Changing a minibinder against thiamine diphosphokinase

An isoleucine on a strand of the target, thiamine diphosphokinase from a Clostridiales bacterium, offers both its side chain and its backbone to a helical, 94-residue minibinder. All structures here are models, so read every effect on binding as a prediction rather than a measurement.

Target sequence: METCYIVGAGDFTSRDFAPTKNDFVIAADGGYMALEAIGHQPDLLLGDFDSLGDLEQIPTGIAIDRYAVEKDDTDMGLALARAWEMGYRDFSIYGGGGGRVDHLIANIQTMCKYSRLGGSLRLIDPAYDVFVLTNGSLTLPLRQKHCLVSVFCHGETAEGVTLRGLQYPLDRHMLTCDYPLGVSNQVMDEHIPAVVTVENGTVYIISYTEPSIH

Starting binder: GLAYRDFSAGERRIIEAAAEAMGGEPEPNPEYEKMSRPNLEAILTRALDKAAGVQERLDAADEDDEDRRARLEAQRKYLQLHIVPPVAPALRQQ

Modelled complex:
Amino acid sequence: METCYIVGAGDFTSRDFAPTKNDFVIAADGGYMALEAIGHQPDLLLGDFDSLGDLEQIPTGIAIDRYAVEKDDTDMGLALARAWEMGYRDFSIYGGGGGRVDHLIANIQTMCKYSRLGGSLRLIDPAYDVFVLTNGSLTLPLRQKHCLVSVFCHGETAEGVTLRGLQYPLDRHMLTCDYPLGVSNQVMDEHIPAVVTVENGTVYIISYTEPSIH
Amino acid sequence: GLAYRDFSAGERRIIEAAAEAMGGEPEPNPEYEKMSRPNLEAILTRALDKAAGVQERLDAADEDDEDRRARLEAQRKYLQLHIVPPVAPALRQQ
Repeated sequence: METCYIVGAGDFTSRDFAPTKNDFVIAADGGYMALEAIGHQPDLLLGDFDSLGDLEQIPTGIAIDRYAVEKDDTDMGLALARAWEMGYRDFSIYGGGGGRVDHLIANIQTMCKYSRLGGSLRLIDPAYDVFVLTNGSLTLPLRQKHCLVSVFCHGETAEGVTLRGLQYPLDRHMLTCDYPLGVSNQVMDEHIPAVVTVENGTVYIISYTEPSIH
Repeated sequence: GLAYRDFSAGERRIIEAAAEAMGGEPEPNPEYEKMSRPNLEAILTRALDKAAGVQERLDAADEDDEDRRARLEAQRKYLQLHIVPPVAPALRQQ
């Protein structure tokens, strides 16, 4: 299955970064620096005149898509829109967390938009992963006991939410946008993956990589 | 000389067909006008190699899986119509 990797300018981790020949790697804005540091050549450099103008040399063999950014567009949002138009539906987003919380919130909102259109999206940060899920089930990666898992509703409600493999299970419960019922759940057994199911609606899931109570 | 020195006749036909499909001259990419010929040829080679891989997956895809086929066609179209055509004018100007 073809995955589009999008690397932004935020904090980078190489966790799960393993593009194959069938995958596509976009460096969004300053994300090129993180890819260069690990010796990986992106397939496309995407950015505005300011970010691309900071490069002393045009990267060899890398296609470039330079554009004038509208005030209401983010680099990550433009990269996702472009990759969607390119026919990608599975996304691994790097460099989109950490730093400013308002950027993270905007990125999660955009990920939920594409999830509602049928995409599969995750954001990989040094400290956590963000998954989005619309109408279906998601099995989370195995994590050590006591790693935190929080599940939030996107939109007014998410119905039929079932949580398995966590300290506080749910069985076809409703989540609402104004009550964080699913916050600060945790892994109980590192050999049993957590499973999140949503019958109707969209949730986003924040899964920390290190135990909080250990 | 020709902008396509290291490409096969089949690869050159793909490049020229993509340029023709865009309805005349491809929209120039100012970043490519600054690049060396070896760099432009590397961009073309990588794009054509990825397009060939997409074509192999499209040929192997279940003919009943309309959504997967449409997604693969979009991937091929982007490579052939967005990345490849702007490189051709820059190579000719070298």

That isoleucine is target I64. The binder's N29 and Y32 hydrogen-bond to its backbone, while E31 and M35 lie against it. Binder helix 3 runs past target G61 and D43 toward N22, and helix 4 reaches target E2 and the stretch from M86 to R89. Each variant is built on the incumbent, the best design so far, and compared with it. Changed positions are always the binder's.

1. The changes are Y to F at position 32, R to W at 68, R to Y at 71 and Q to D at 75. The variant is far inferior by the score. No reliable binding mode emerges, so its contacts are unknown. F32 lacks the hydroxyl available for bonding to target I64, and W68 lacks the charge that paired with target E2, but no single change can be blamed.

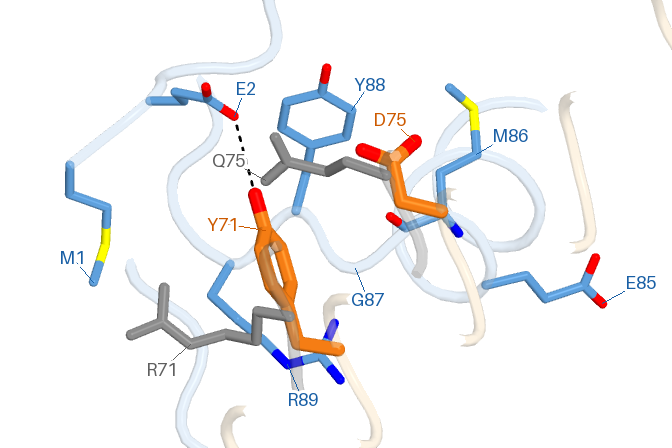
R to Y at 71 and Q to D at 75 near target E2 and M86 to R89, with old side chains gray, new ones orange and target residues blue. Here and below, any dashes link polar atoms that lie close in one sampled model; the text goes by what most predictions agree on, which may be fewer bonds.

2. A becomes S at position 17, N becomes Q at 39 and P becomes L at 85. By the score this variant is superior, and it becomes the incumbent. On helix 3, N39 bonded to the backbone of target G61; the longer Q39 bonds to target T60 and rests against both. Binder R46 shifts its backbone bonding from target P42 and G61 to Q41. Extra reach may suit this loop, although S17 and L85, both off the interface, could contribute through the fold.

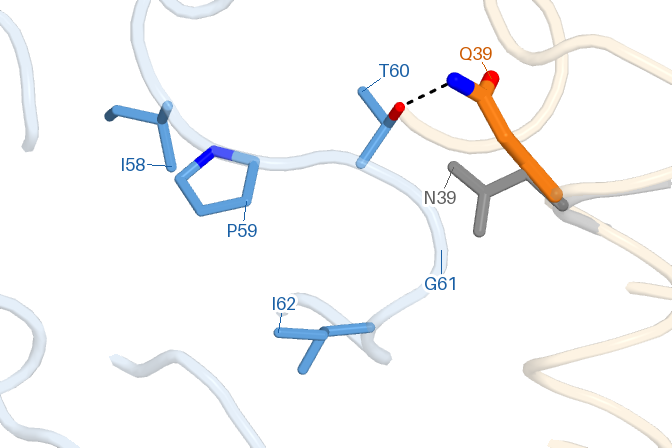
N to Q at 39 beside target T60 and G61.

3. Changing Y to L at position 32, A to H at 42 and Y to W at 78 gives an inferior score. H42 adds a hydrogen bond to target Q41, and W78 keeps target L44 and M86 while reaching target R82. On helix 2, however, L32 gives up both the contact with target A63 and the bond to I64. That loss plausibly outweighs the additions.

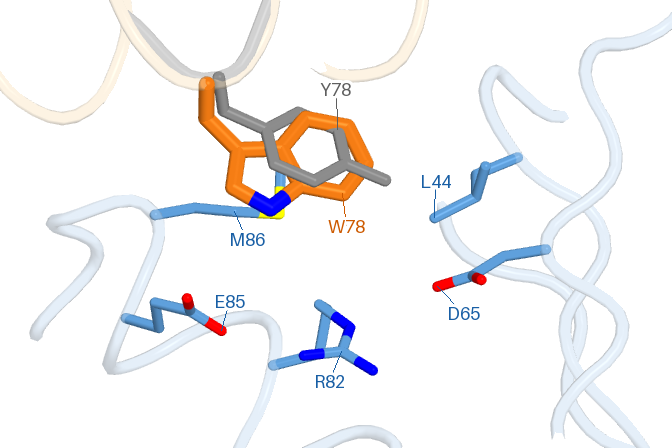
Y to W at 78 among target L44, R82 and M86.

4. This variant carries E to Q at position 31, R to Q at 46, R to L at 68 and Y to F at 78. It is inferior by the score. Salt bridges to target R66, D43 and E2 disappear together, although Q46 still hydrogen-bonds to D43 and F78 still covers target L44 and M86. The combined loss of charge pairing is a possible cause.

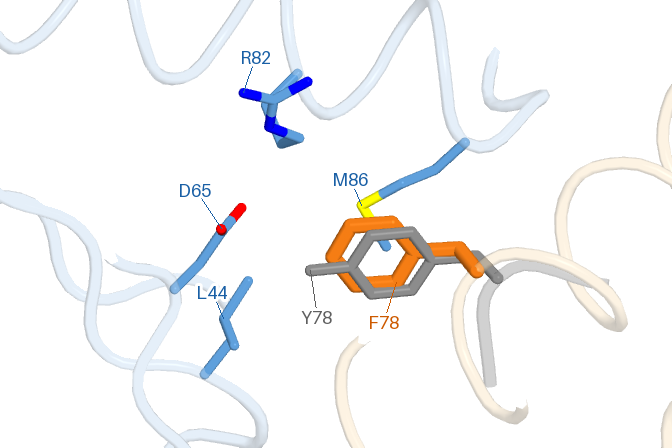
Y to F at 78 near target L44, D65 and M86.

5. With Q to N at position 39, R to K at 46, L to H at 72 and Q to I at 75, the score is far inferior. N39 returns to its starting contacts. K46 bonds to target Q41, P42 and G61 but misses D43, while H72 bonds to target E2 and binder R68 loses its bridge there. I75 preserves the backbone bond to target M86. These exchanges do not readily explain so large a drop.

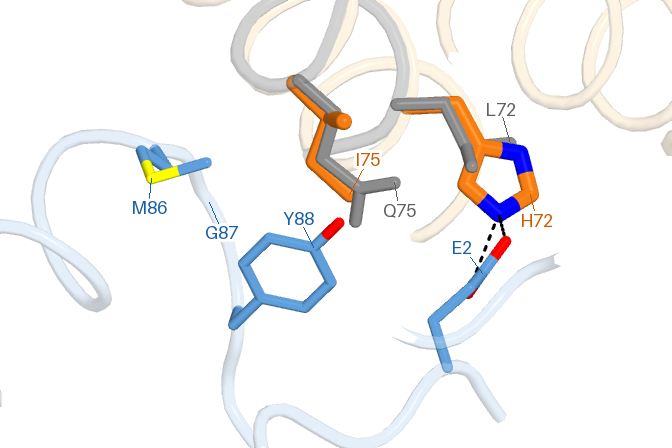
Q to I at 75 and L to H at 72 near target E2, M86 and Y88.

6. E changes to M at position 31, Y to E at 32, R to Q at 46 and Y to V at 78. The result is far inferior by the score. E32 takes over the salt bridge to target R66, but neither it nor binder N29 now bonds to the I64 backbone. Q46 cannot pair charges with target D43, and the small V78 no longer reaches target L44. Relocating a salt bridge apparently cannot offset all this.

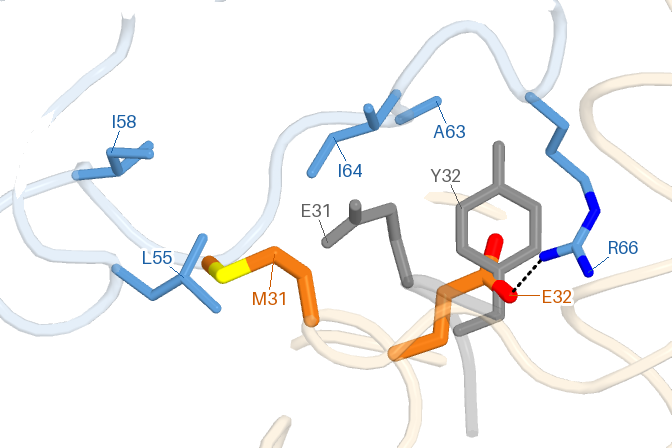
E to M at 31 and Y to E at 32 around target I64 and R66.

7. The changes I to M at position 43, R to Q at 71, L to Q at 72 and A to D at 74 make a far inferior variant by the score. The contacts hardly change and offer no explanation: M43, like the isoleucine, covers target G61 to A63. One possibility is that D74 places an unpaired charge close to target E85.

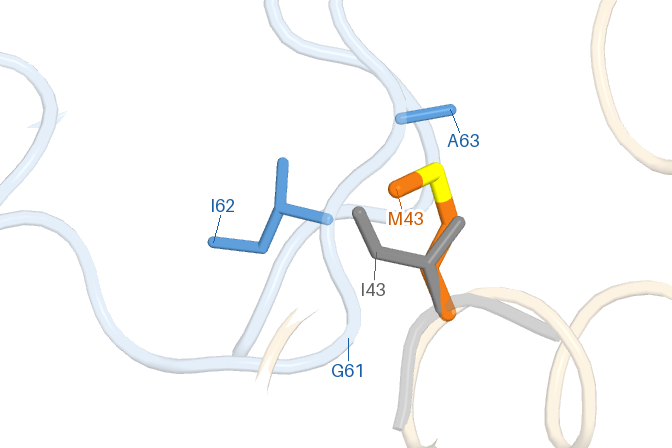
I to M at 43 against target G61, I62 and A63.

8. Here R becomes E at position 46, D becomes L at 49, L becomes F at 72 and Q becomes R at 75. The score rates this far inferior. F72 leans on target E2 and R75 bonds to the target M86 backbone, but E46 loses hold of the target, probably repelled by D43. Further along helix 3, binder K50 loses its bond to target K21, and R57 leaves target N22.

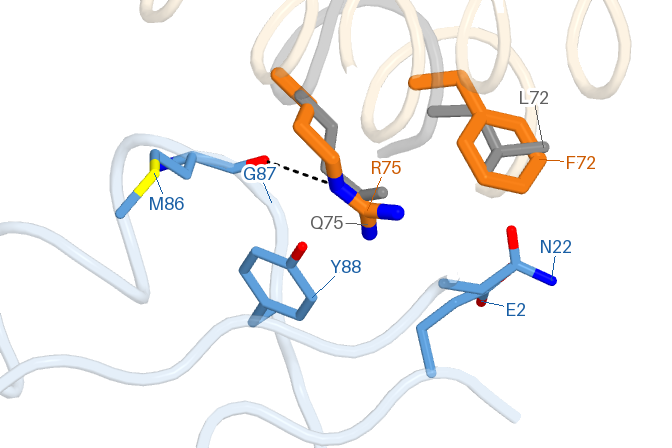
Q to R at 75 and L to F at 72 near target E2, M86 and Y88.

9. The variant has M to A at position 22, R to D at 71, H to R at 82 and P to Q at 89. It is superior by the score, and all four changes carry forward. On helix 4, R71 lay against the like-charged target R89; D71 stays there and forms a salt bridge. Binder R82 bridges to target D65, where histidine had no steady partner. A22 and Q89 are off the interface. Better charge matching is a reasonable inference, though neither bridge is tested alone.

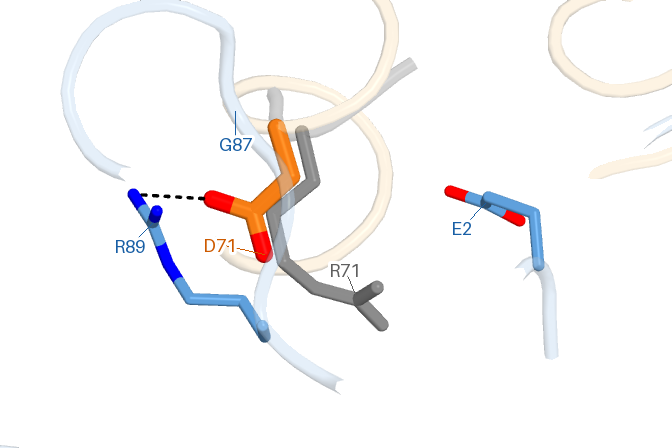
R to D at 71 beside target G87 and R89.

10. R changes to M at position 46, to K at 57 and to N at 68. By the score, the incumbent remains superior. M46 only rests against target D43. K57 keeps the bridge to target E2 but drops the hydrogen bond to N22, while N68 and binder Q75 both lose E2. Thinning the polar contacts at both acidic residues together may be the cost.

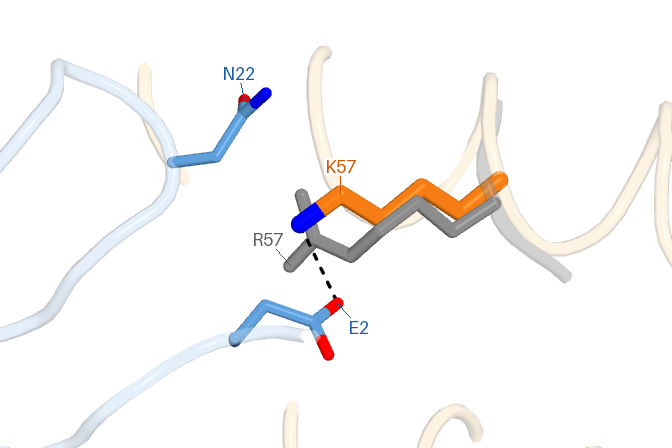
R to K at 57 with target E2 and N22.

11. N to F at position 29, Y to W at 32, A to E at 42 and R to W at 57 together score as far inferior. The model finds no dependable placement. Bulky rings replace both side chains that bonded to the target I64 backbone, along with the arginine serving target E2 and N22, which could disrupt both ends of the interface.

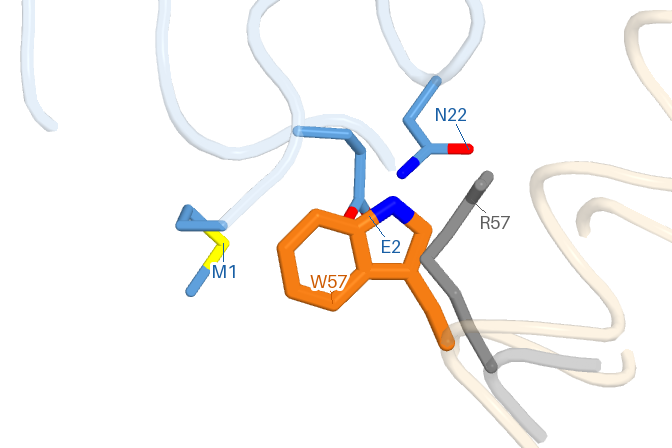
R to W at 57, overlaid on the incumbent's pose, near target M1, E2 and N22.

12. The changes are R to E at position 68, Q to Y at 75, R to K at 82 and I to E at 83. Again the score is far inferior, and the complex is too uncertain to read. E68 would bring like charge toward target E2, and Y75 could crowd the space where glutamine bonds to target E2 and G87. E83 puts a charge where isoleucine met target A63.

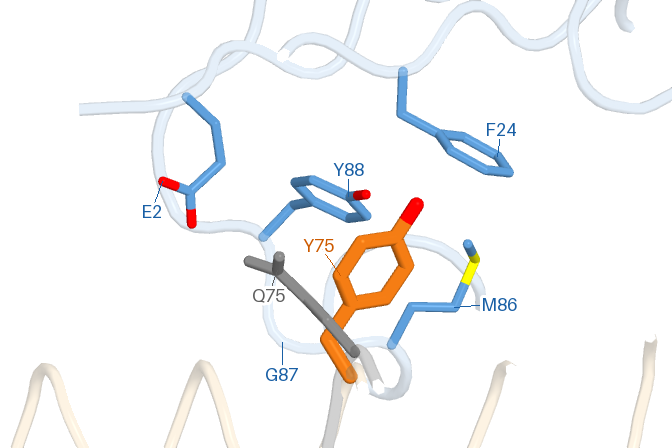
Q to Y at 75, overlaid on the incumbent's pose, near target E2, F24 and Y88.

13. With A to Q at position 42, R to H at 46 and R to K at 68, the score is about level, and the incumbent stays. H46 hydrogen-bonds to target D43, Q42 takes up target Q41 and G61, and K68 makes no lasting contact. Neither arginine's salt bridge is therefore indispensable, perhaps because Q42 compensates.

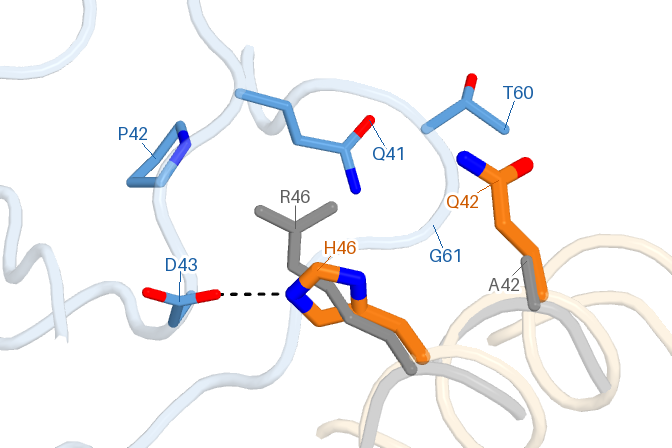
R to H at 46 and A to Q at 42 near target Q41, D43 and G61.

14. R becomes L at position 12, D becomes R at 71, Q becomes M at 75 and R becomes N at 82. The variant is comparable by the score and is not kept. The bridges to target R89 and D65 both vanish, which weakens the charge explanation for variant 9. M75 retains the backbone bond to target M86 and fits against E2, G87 and Y88, so a flexible nonpolar chain appears acceptable here.

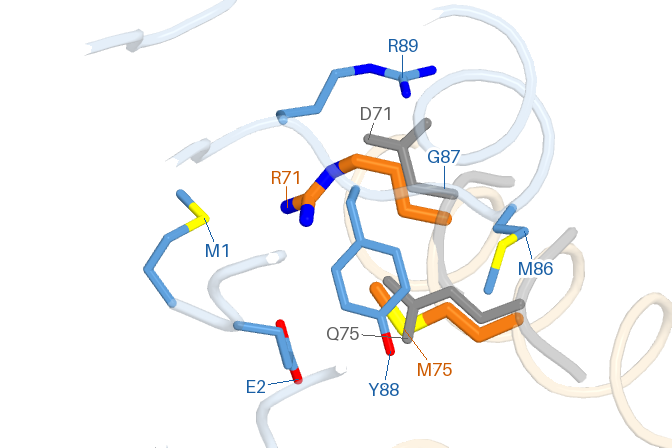
Q to M at 75 and D to R at 71 near target E2, Y88 and R89.

15. Changing K to R at position 34, L to D at 81 and R to S at 82 leaves the score essentially unchanged and the incumbent in place. K34 paired with target E56, whereas R34 sits near the like-charged target R66. S82 abandons target D65. Both salt bridges seem peripheral.

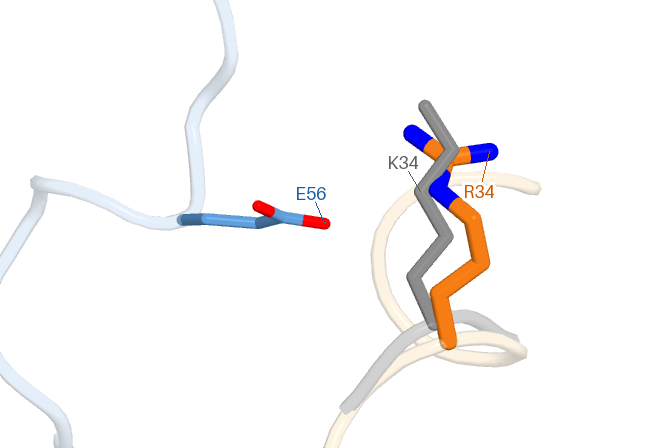
K to R at 34 with target E56.

16. This variant has I to T at position 14, T to I at 45 and D to P at 62. It roughly ties by the score and is set aside. None of these positions steadily touches the target before or after, consistent with the lack of effect.

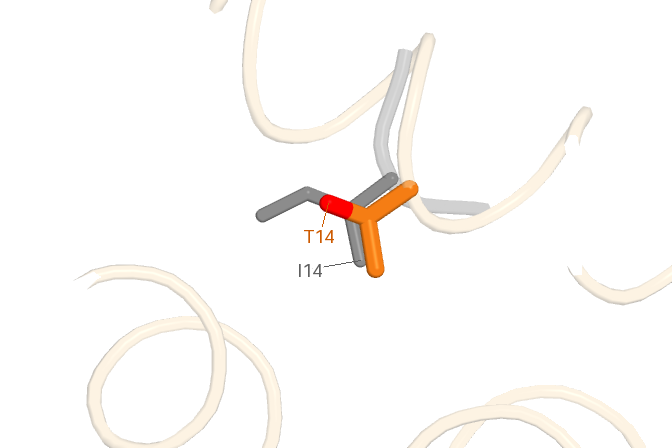
I to T at 14, with no target residue near enough to draw.

17. R changes to W at position 46, R to D at 57 and A to V at 74. The score comes out far inferior, and no trustworthy complex forms in the model. W46 cannot pair charges with target D43, D57 would face the like-charged target E2, and V74 adds bulk beside target E85 to G87. Repulsion and crowding are both plausible.

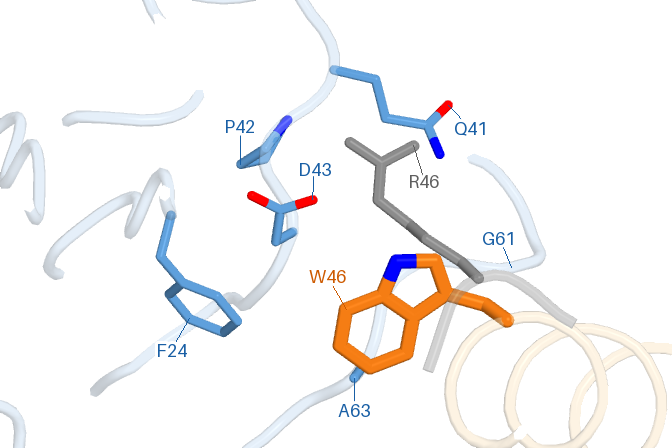
R to W at 46 near target F24, Q41 and D43.

18. The changes are E to F at position 31, Q to M at 39, A to V at 42 and R to M at 57. By the score the variant is on a par with the incumbent, which stays. F31 trades the bridge to target R66 for nonpolar contact with target F49, L52 and I64. V42 meets target G61, M39 only grazes that loop, and M57 lies against target E2 and N22 without bonding. New packing may balance the lost polar contacts.

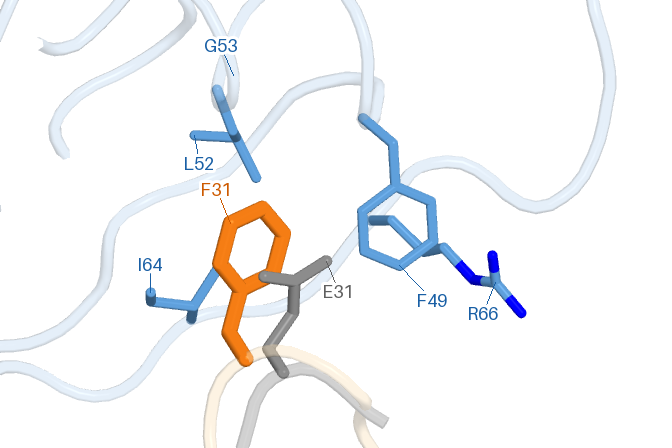
E to F at 31 among target F49, L52 and I64.

The best design overall is variant 9, which includes the changes of variant 2 and is superior to the start by the score, with a confidently predicted interface.

Final binder: GLAYRDFSAGERRIIESAAEAAGGEPEPNPEYEKMSRPQLEAILTRALDKAAGVQERLDAADEDDEDRRADLEAQRKYLQLRIVLPVAQALRQQ

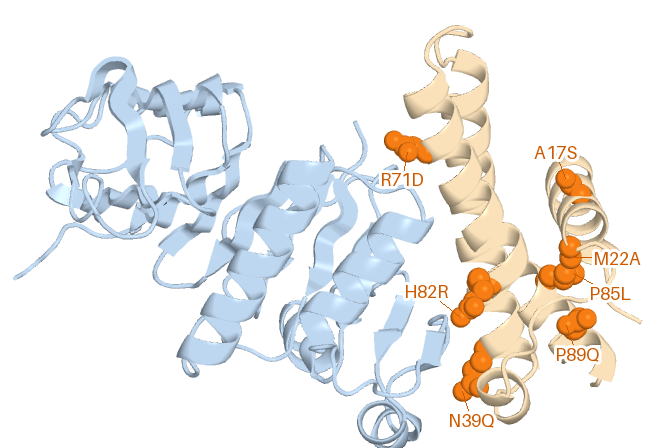
The whole final complex, with the target pale blue, the binder pale orange and side chains that differ from the start as orange spheres.

The predictions favor a binder that holds the backbone of target I64 through N29 and Y32, with M35, I43 and I83 packing along target G61 to I64. They also favor Y78 over target L44 and M86, and small residues at the helix 4 edge, L72 and A74, left no more polar or bulky than they are. Every variant replacing binder Y32, L72, A74 or Y78 is inferior, though always alongside other changes. Position 75 suits glutamine or methionine, with its backbone bonded to target M86, and glutamine at 39 is part of an improvement.

Around target D43 and E2, the models favor binder R46, K50, R57 and R68, while tolerating H46, K68 or M57 in combinations that add contacts elsewhere. Position 31 can pair with target R66 or offer a ring to target F49 and L52. The outer salt bridges from binder positions 34, 71 and 82 appear optional. The predictions argue against acidic residues at binder positions 46, 57 and 68, tryptophan at those positions, and stripping polar contacts from both acidic sites with nothing in return.